Nanobody mutants against a GYD domain-containing protein

Target, from a Deltaproteobacteria bacterium: MIQINNAKLLKGYDHWKNEFEKESNIQMRERAGIKVLAYGWNEERERMYSVVEIESPESVKQVLMSPEGMQAIQDAGVDMTSMEMIPLT

Starting nanobody, numbered sequentially along the chain: EVQLVESGGGLVQAGGSLRLSCAASGSITGVFLQRWYRQAPGKQRELVASITFNGITKYVDSVKGRFTISRDNAENTLYLQMNSLKPEDTAVYYCWDNGIGDEIRDYWGQGTQVTVSS

In silico complex, binder last:
């Protein structure tokens, strides 16, 4: 299934991109069954957007609700209170 | 499936306090992000407060220092403590959950009316 994620960033897009592209974070997403299709910054809305293919909702839960996934999201500067997850069917 | 029910609304004088509750019937381990929204007559629904499952909170500026969002995991209940209420806080208040269960989706409560008299 395909999902659009978006959020505000507390540390800027370049910082987020560097964290997002870290090998440890790539491997964490791969283990959870999350394939990144596209990502970028929207200047007008001041939000990061990503498009992912997920194996199941469990894939998202394994990242978002694990201690290491939460730490990675915080380290990347994602404003977690702003997160939107929009499934496409 | 998550079912959300708000309570604790009512009529209160300016300067008073109310505590809103939102009971969730679904698995609390699947709820990542919870929010309170409000909608005043003739206005768009607006975000009031947010809390993540690990306790990170955020508030709209107009309620900072007056409202507190919290969660009781043992009772599976979301709260909004509203102090120093003003007439402009008059609205229908909605709880909202972003659930990760059989699917990823939003859940909305039915709303509870808060009316603050001058």
């Amino acid at each position: 299934m395909i999902q659009i994620n978006n959020a505000k960033l507390l540390k800027g897009y370049d910082h987020w991109k560097n964290e997002f592209e870290k090998e440890s974070n790539i491997q964490m997403r791969e283990r959870a069954g999350i394939k990144v299709l596209a990502y970028g910054w929207n200047e007008e809305r001041e939000r990061m957007y990503s498009v992912v293919e997920i194996e199941s909702p469990e894939s998202v839960k394994q990242v978002l609700m694990s201690p290491e996934g939460m730490q990675a999201i915080q380290d990347a500067g994602v404003d977690m209170t702003s997160m939107e997850m929009i499934p496409l069917t | 499936e998550v079912q959300l029910v708000e309570s604790g609304g009512g009529l209160v004088q300016a300067g008073g306090s109310l505590r809103l509750s939102c009971a969730a019937s679904g698995s609390i381990t699947g709820v990542f992000l919870q929010r309170w929204y409000r909608q005043a007559p003739g206005k768009q629904r607006e975000l009031v407060a947010s809390i993540t499952f690990n306790g990170i909170t955020k508030y709209v500026d107009s309620v900072k220092g007056r409202f507190t969002i919290s969660r009781d995991n043992a009772e599976n209940t979301l709260y909004l403590q509203m102090n120093s209420l003003k007439p402009e806080d008059t609205a229908v208040y909605y709880c909202w959950d972003n659930g990760i269960g059989d699917e990823i989706r939003d859940y909305w409560g039915q709303g509870t009316q808060v009316t603050v008299s001058s």

Every structure and binding outcome here is computed, not measured.

1. Does changing the nanobody's aspartate 102 to arginine help, hurt or leave predicted binding alone? Result: It hurts greatly. Asp102, in CDR3, only grazes target Pro57, yet the mutant cannot be placed reliably. That faint contact does not explain the loss, and the starting design remains the running best.

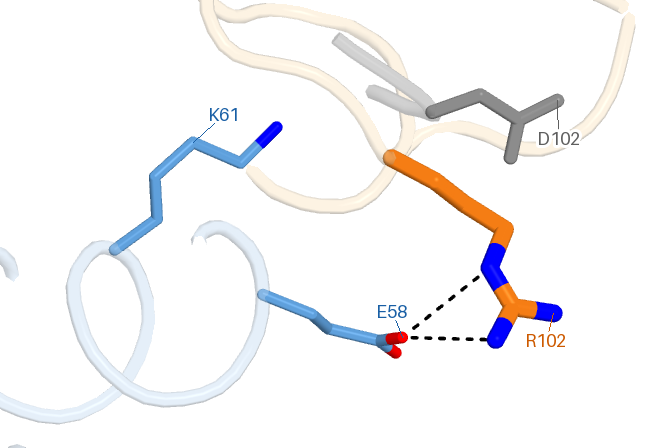
Aspartate 102 to arginine near target Glu58 and Lys61, with the old side chain gray, the new one orange and target residues blue. Dashes in these pictures mark polar contacts in a single prediction; the discussion ignores those that don't recur across predictions.

2. In which direction do arginine 35 to glycine, threonine 57 to serine and glutamate 103 to proline push predicted binding? Result: Sharply downward, leaving no trustworthy pose. Arg35, in CDR1, hydrogen bonds to the backbone of target Thr81, which a glycine cannot reproduce. The other two residues hardly reach the target, but blame cannot be divided. All three mutations are dropped.

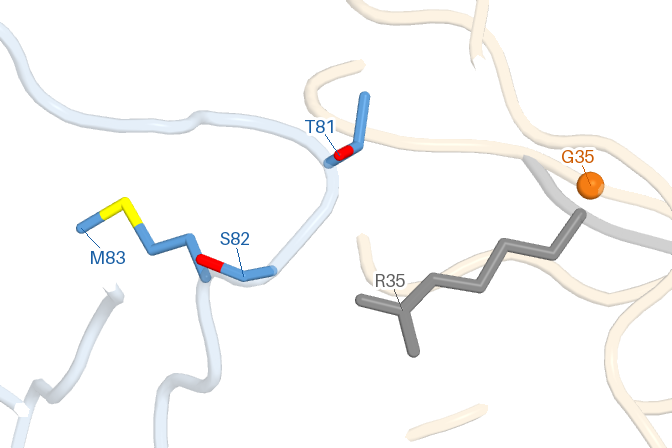
Arginine 35 to glycine beside target Thr81, Ser82 and Met83.

3. How does predicted affinity change with glycine 30 to aspartate, phenylalanine 32 to tyrosine and threonine 52 to valine? Result: It rises. In CDR1, Asp30 turns glycine's faint contact into packing against target Lys61 and Met65, plus a salt bridge to Lys61. Tyr32 keeps target Leu64, Met80 and Met83, while Val52, in CDR2, keeps Met80 and Thr81. The charge pair plausibly contributes, though no mutation is isolated here. All three enter the running best.

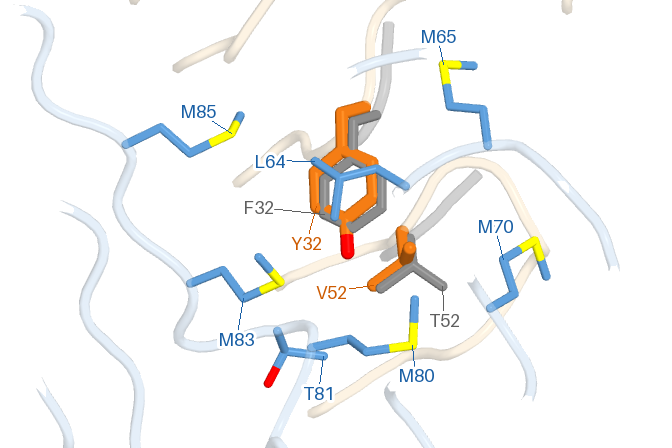
Phenylalanine 32 to tyrosine and threonine 52 to valine among target Leu64, Met65, Met80, Thr81 and Met83.

4. What's the binding verdict on tyrosine 32 to lysine? Result: Unfavorable, with weaker binding predicted. The ring lies against target Leu64, Met80 and Met83, whereas lysine finds no lasting contact, and neighboring contacts rearrange. A flexible, charged chain probably suits this greasy patch poorly. Tyr32 stays.

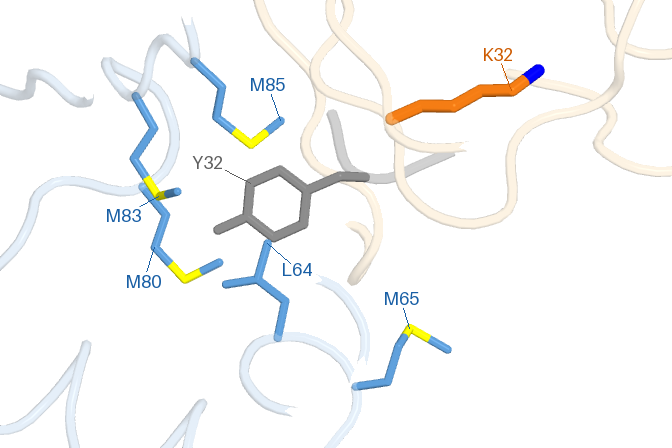
Tyrosine 32 to lysine with target Leu64, Met80 and Met83.

5. Does asparagine 98 to leucine help, hurt or make no difference? Result: It helps predicted binding. This CDR3 position goes from brushing target Met85 to packing against it, and a nonpolar side chain is likely the better partner for methionine. Nanobody Arg35 adds a hydrogen bond to target Met83's backbone, while Tyr32 and Ile100 gain target Met65 and Ile100 leaves Pro57. Leu98 joins the running best.

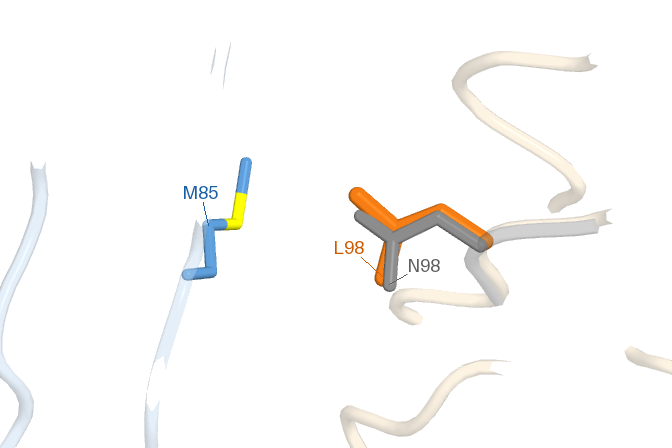
Asparagine 98 to leucine next to target Met85.

6. Which way do tyrosine 32 to arginine, threonine 57 to leucine and isoleucine 100 to glycine move predicted binding? Result: Steeply downward, with no dependable pose. Tyr32 and Ile100 both cover target Leu64, Met65 and Met85, so charging one and stripping the other presumably removes much hydrophobic contact. Nanobody Thr57 is peripheral, though its share is unknown. None is kept.

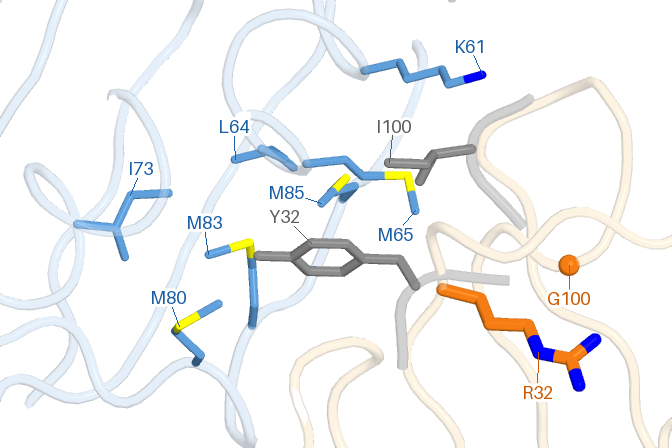
Tyrosine 32 to arginine and isoleucine 100 to glycine, overlaid on the earlier pose, with target Lys61, Leu64, Met65, Met80 and Met85.

7. What happens to predicted affinity with arginine 35 to tyrosine? Result: It falls a long way, and the complex cannot be modelled with confidence. Arg35 hydrogen bonds to the backbone of target Thr81 and Met83. Tyrosine's rigid ring and single hydroxyl probably cannot match arginine's reach and multiple donors. Arg35 stays.

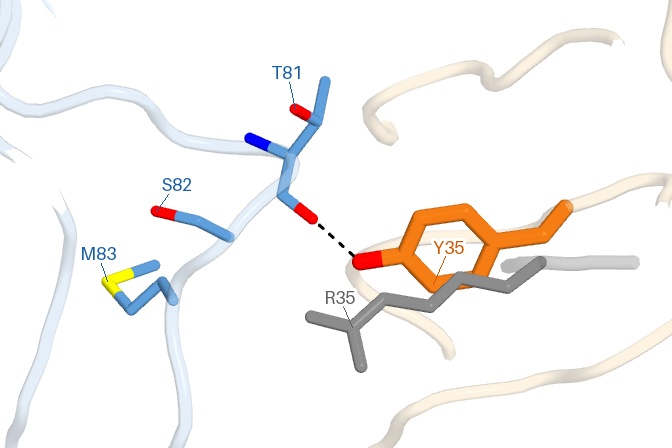
Arginine 35 to tyrosine beside target Thr81, Ser82 and Met83.

8. What's the verdict on phenylalanine 53 to leucine, leucine 98 to valine and isoleucine 104 to proline? Result: Very unfavorable, with much weaker predicted binding and a shifted pose. Val98 loses target Met85, and Pro104 gives up isoleucine's hold on Pro57, Val60 and Met85. Leu53, in CDR2, trades target Met70 for Lys61. New hydrogen bonds to the target backbone apparently cannot offset the lost packing. The set is discarded.

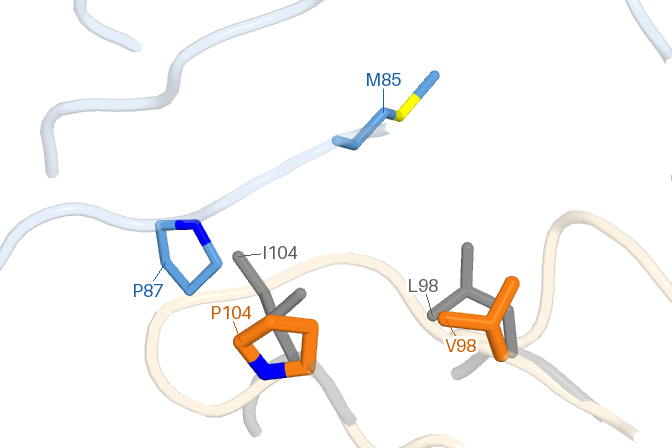
Isoleucine 104 to proline and leucine 98 to valine near target Met85 and Pro87, with the old nanobody overlaid on the new pose.

9. Do leucine 33 to valine, arginine 35 to glutamine and isoleucine 104 to tryptophan help, hurt or change nothing? Result: They hurt predicted binding badly, and no reliable pose emerges. Valine and glutamine shorten two side chains that meet target Thr81, while tryptophan may crowd Pro57, Val60 and Met85. Any of these could be responsible. The running best stands.

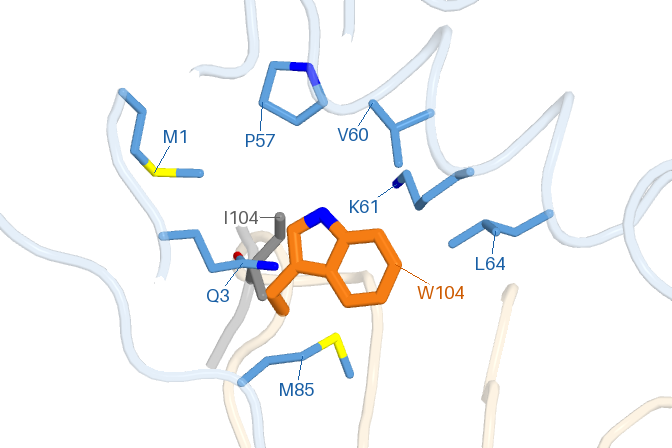
Isoleucine 104 to tryptophan among target Pro57, Val60 and Met85.

10. In which direction do serine 50 to asparagine, phenylalanine 53 to leucine and glycine 101 to aspartate push predicted binding? Result: Downward. Asn50 still meets target Thr81, and position 101 still only skims Pro57. Leu53 keeps target Met65 but loses Met70, suggesting that the ring spans the pair better, though this is not tested alone. Nanobody Arg35 also loses its bond to target Met83. Nothing carries forward.

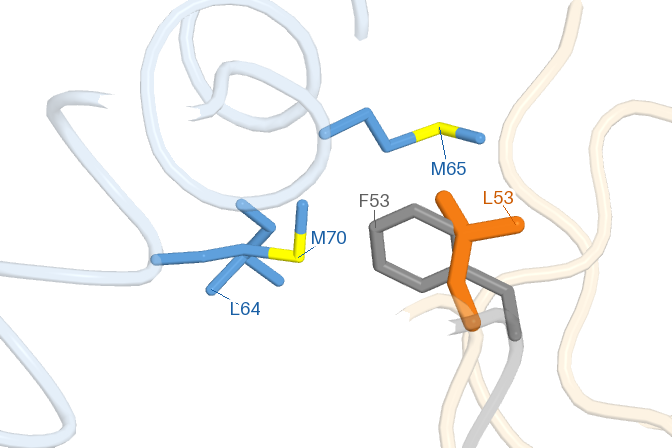
Phenylalanine 53 to leucine with target Leu64, Met65 and Met70.

11. How does predicted affinity respond to tyrosine 32 to phenylalanine, valine 52 to threonine and isoleucine 104 to valine? Result: It falls. The two reversions preserve their contacts, and Phe32 even adds target Met83. The shorter Val104 loses target Val60, which nanobody Ile100 picks up while leaving Met65. Looser CDR3 packing may matter, but the contacts single out no cause. All three are set aside.

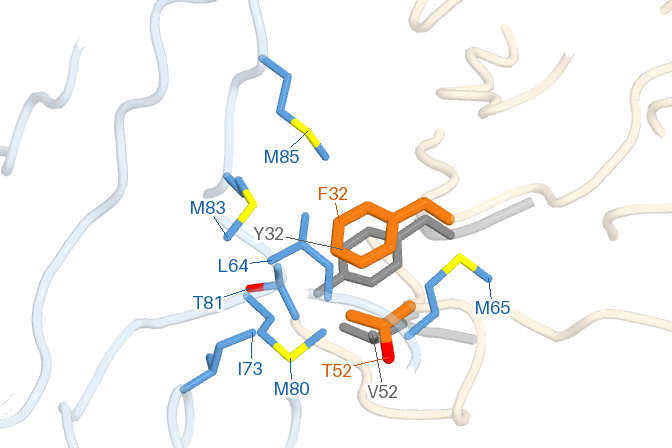
Tyrosine 32 to phenylalanine and valine 52 to threonine among target Leu64, Met65, Met80, Thr81 and Met83.

12. What's the binding verdict on aspartate 30 to threonine? Result: Unfavorable, as weaker binding is expected. Threonine still packs against target Lys61 and Met65, but the salt bridge to Lys61 becomes a hydrogen bond. This suggests that the negative charge itself is useful. Asp30 stays.

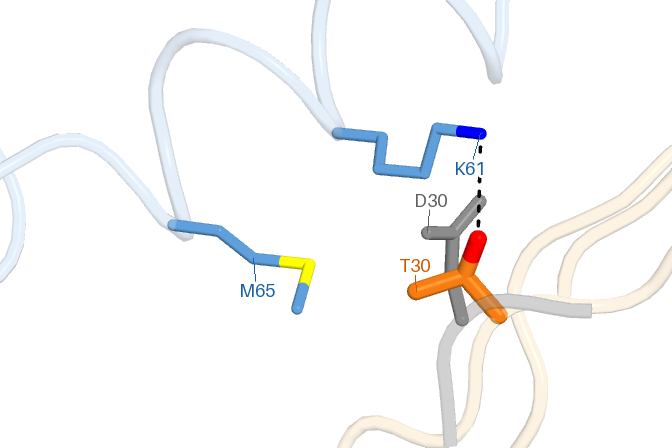
Aspartate 30 to threonine beside target Lys61 and Met65.

13. Is isoleucine 100 to phenylalanine helpful, harmful or neutral? Result: Helpful for predicted binding. The ring keeps target Lys61, Leu64 and Met65 and exchanges Met85 for Val60, probably covering this helix face more fully. Nanobody Leu33 gains target Met83, Glu103 gains Pro87, and the Ile104 backbone hydrogen bonds to Gln3. This mutant becomes the running best.

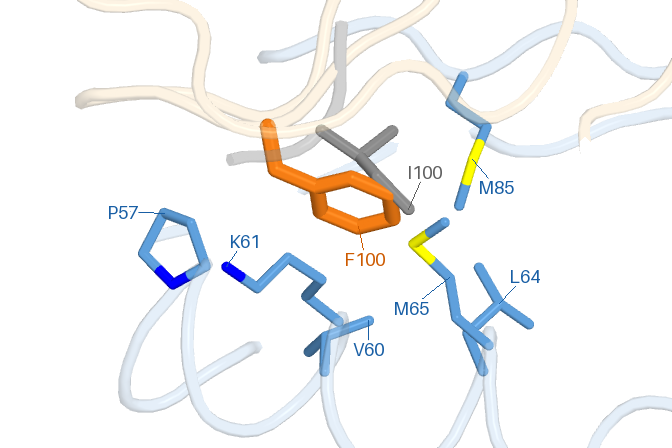
Isoleucine 100 to phenylalanine with target Val60, Lys61, Leu64, Met65 and Met85.

14. Which way does tyrosine 32 to valine push predicted binding? Result: Downward. Tyrosine contacts target Leu64, Met65, Met80 and Met83, while valine only grazes Leu64 and Met83. Nanobody Phe100 also loses target Leu64, and Ile104 its bond to Gln3. Hydrophobicity without size seems insufficient, so Tyr32 remains.

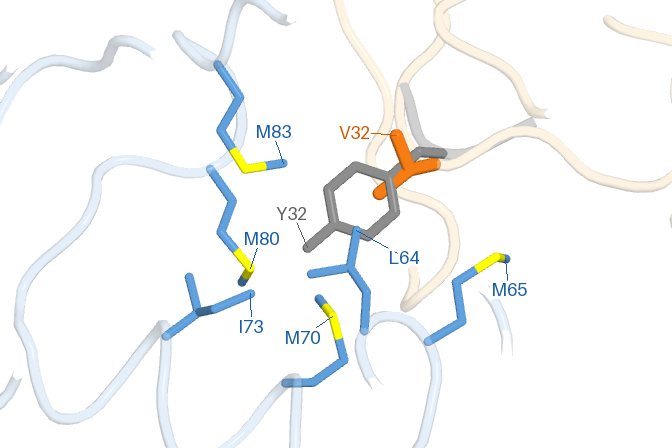
Tyrosine 32 to valine among target Leu64, Met65, Met80 and Met83.

15. What does leucine 33 to phenylalanine do to predicted affinity? Result: It drops steeply. The ring keeps target Met83 but swaps Thr81 for Met80. Nanobody Tyr32, Val52 and Phe100 lose target Met83, Thr81 and Val60 respectively, so the added bulk may displace its neighbors. Leu33 is retained.

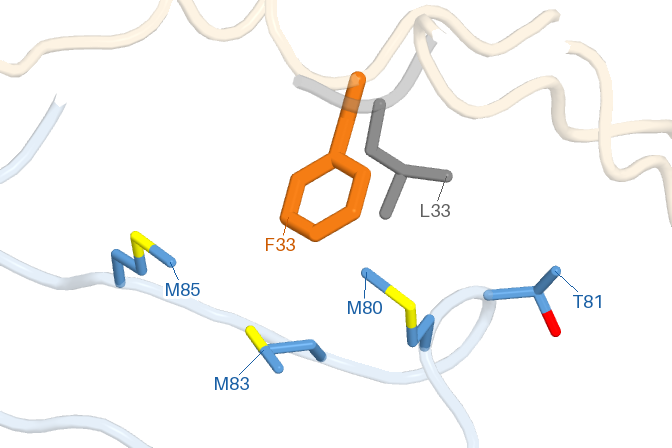
Leucine 33 to phenylalanine with target Met80, Thr81 and Met83.

16. What's the binding verdict on tyrosine 32 to histidine? Result: Strongly unfavorable, with far weaker predicted binding and no credible pose. Histidine is aromatic, but it is smaller and more polar, probably a poor match for target Leu64 and the surrounding methionines. Tyr32 is kept.

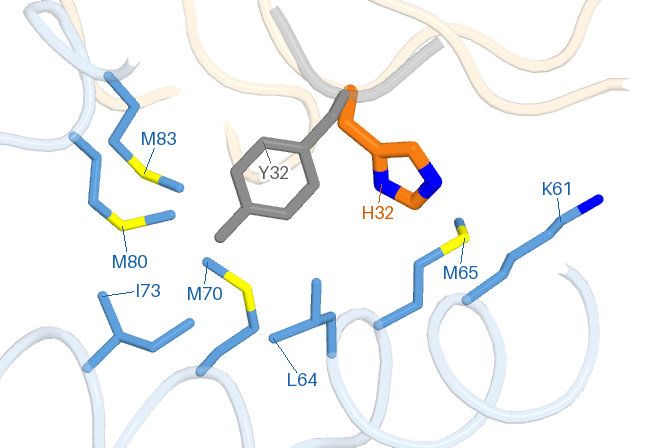
Tyrosine 32 to histidine among target Leu64, Met65, Met80 and Met83.

The best design overall is mutant 13, which carries Asp30, Tyr32, Val52, Leu98 and Phe100. Its interface is modelled with confidence, and it is predicted to bind far better than the start.

Final sequence: EVQLVESGGGLVQAGGSLRLSCAASGSITDVYLQRWYRQAPGKQRELVASIVFNGITKYVDSVKGRFTISRDNAENTLYLQMNSLKPEDTAVYYCWDLGFGDEIRDYWGQGTQVTVSS

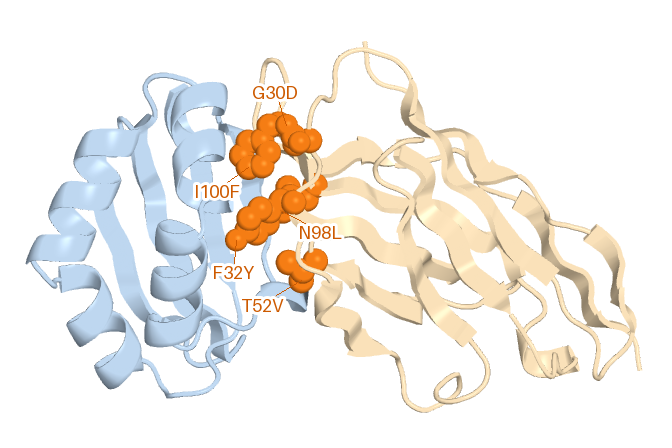
The final complex, with the target pale blue, the nanobody pale orange and side chains that differ from the start as orange spheres.

What does this target want from a binder? The predictions favor broad nonpolar coverage of its methionine-rich surface. That means large rings at nanobody positions 32 and 100, around target Leu64 and Met65, and leucines at 33 and 98, against target Met83 and Met85. Nanobody Phe53 on target Met65 and Met70, Val52 on Met80 and Thr81, and Ile104 on Pro57, Val60 and Met85 also look useful, though they change only in combinations.

The favored polar anchors are nanobody Arg35, bonding to the backbone of target Thr81 and Met83, and Asp30, pairing with target Lys61. Nanobody Lys58 also forms a salt bridge with target Asp79 but is never varied. The predictions argue against small or positively charged residues or histidine at 32, phenylalanine at 33, replacing Arg35, removing the charge at 30, and arginine at 102.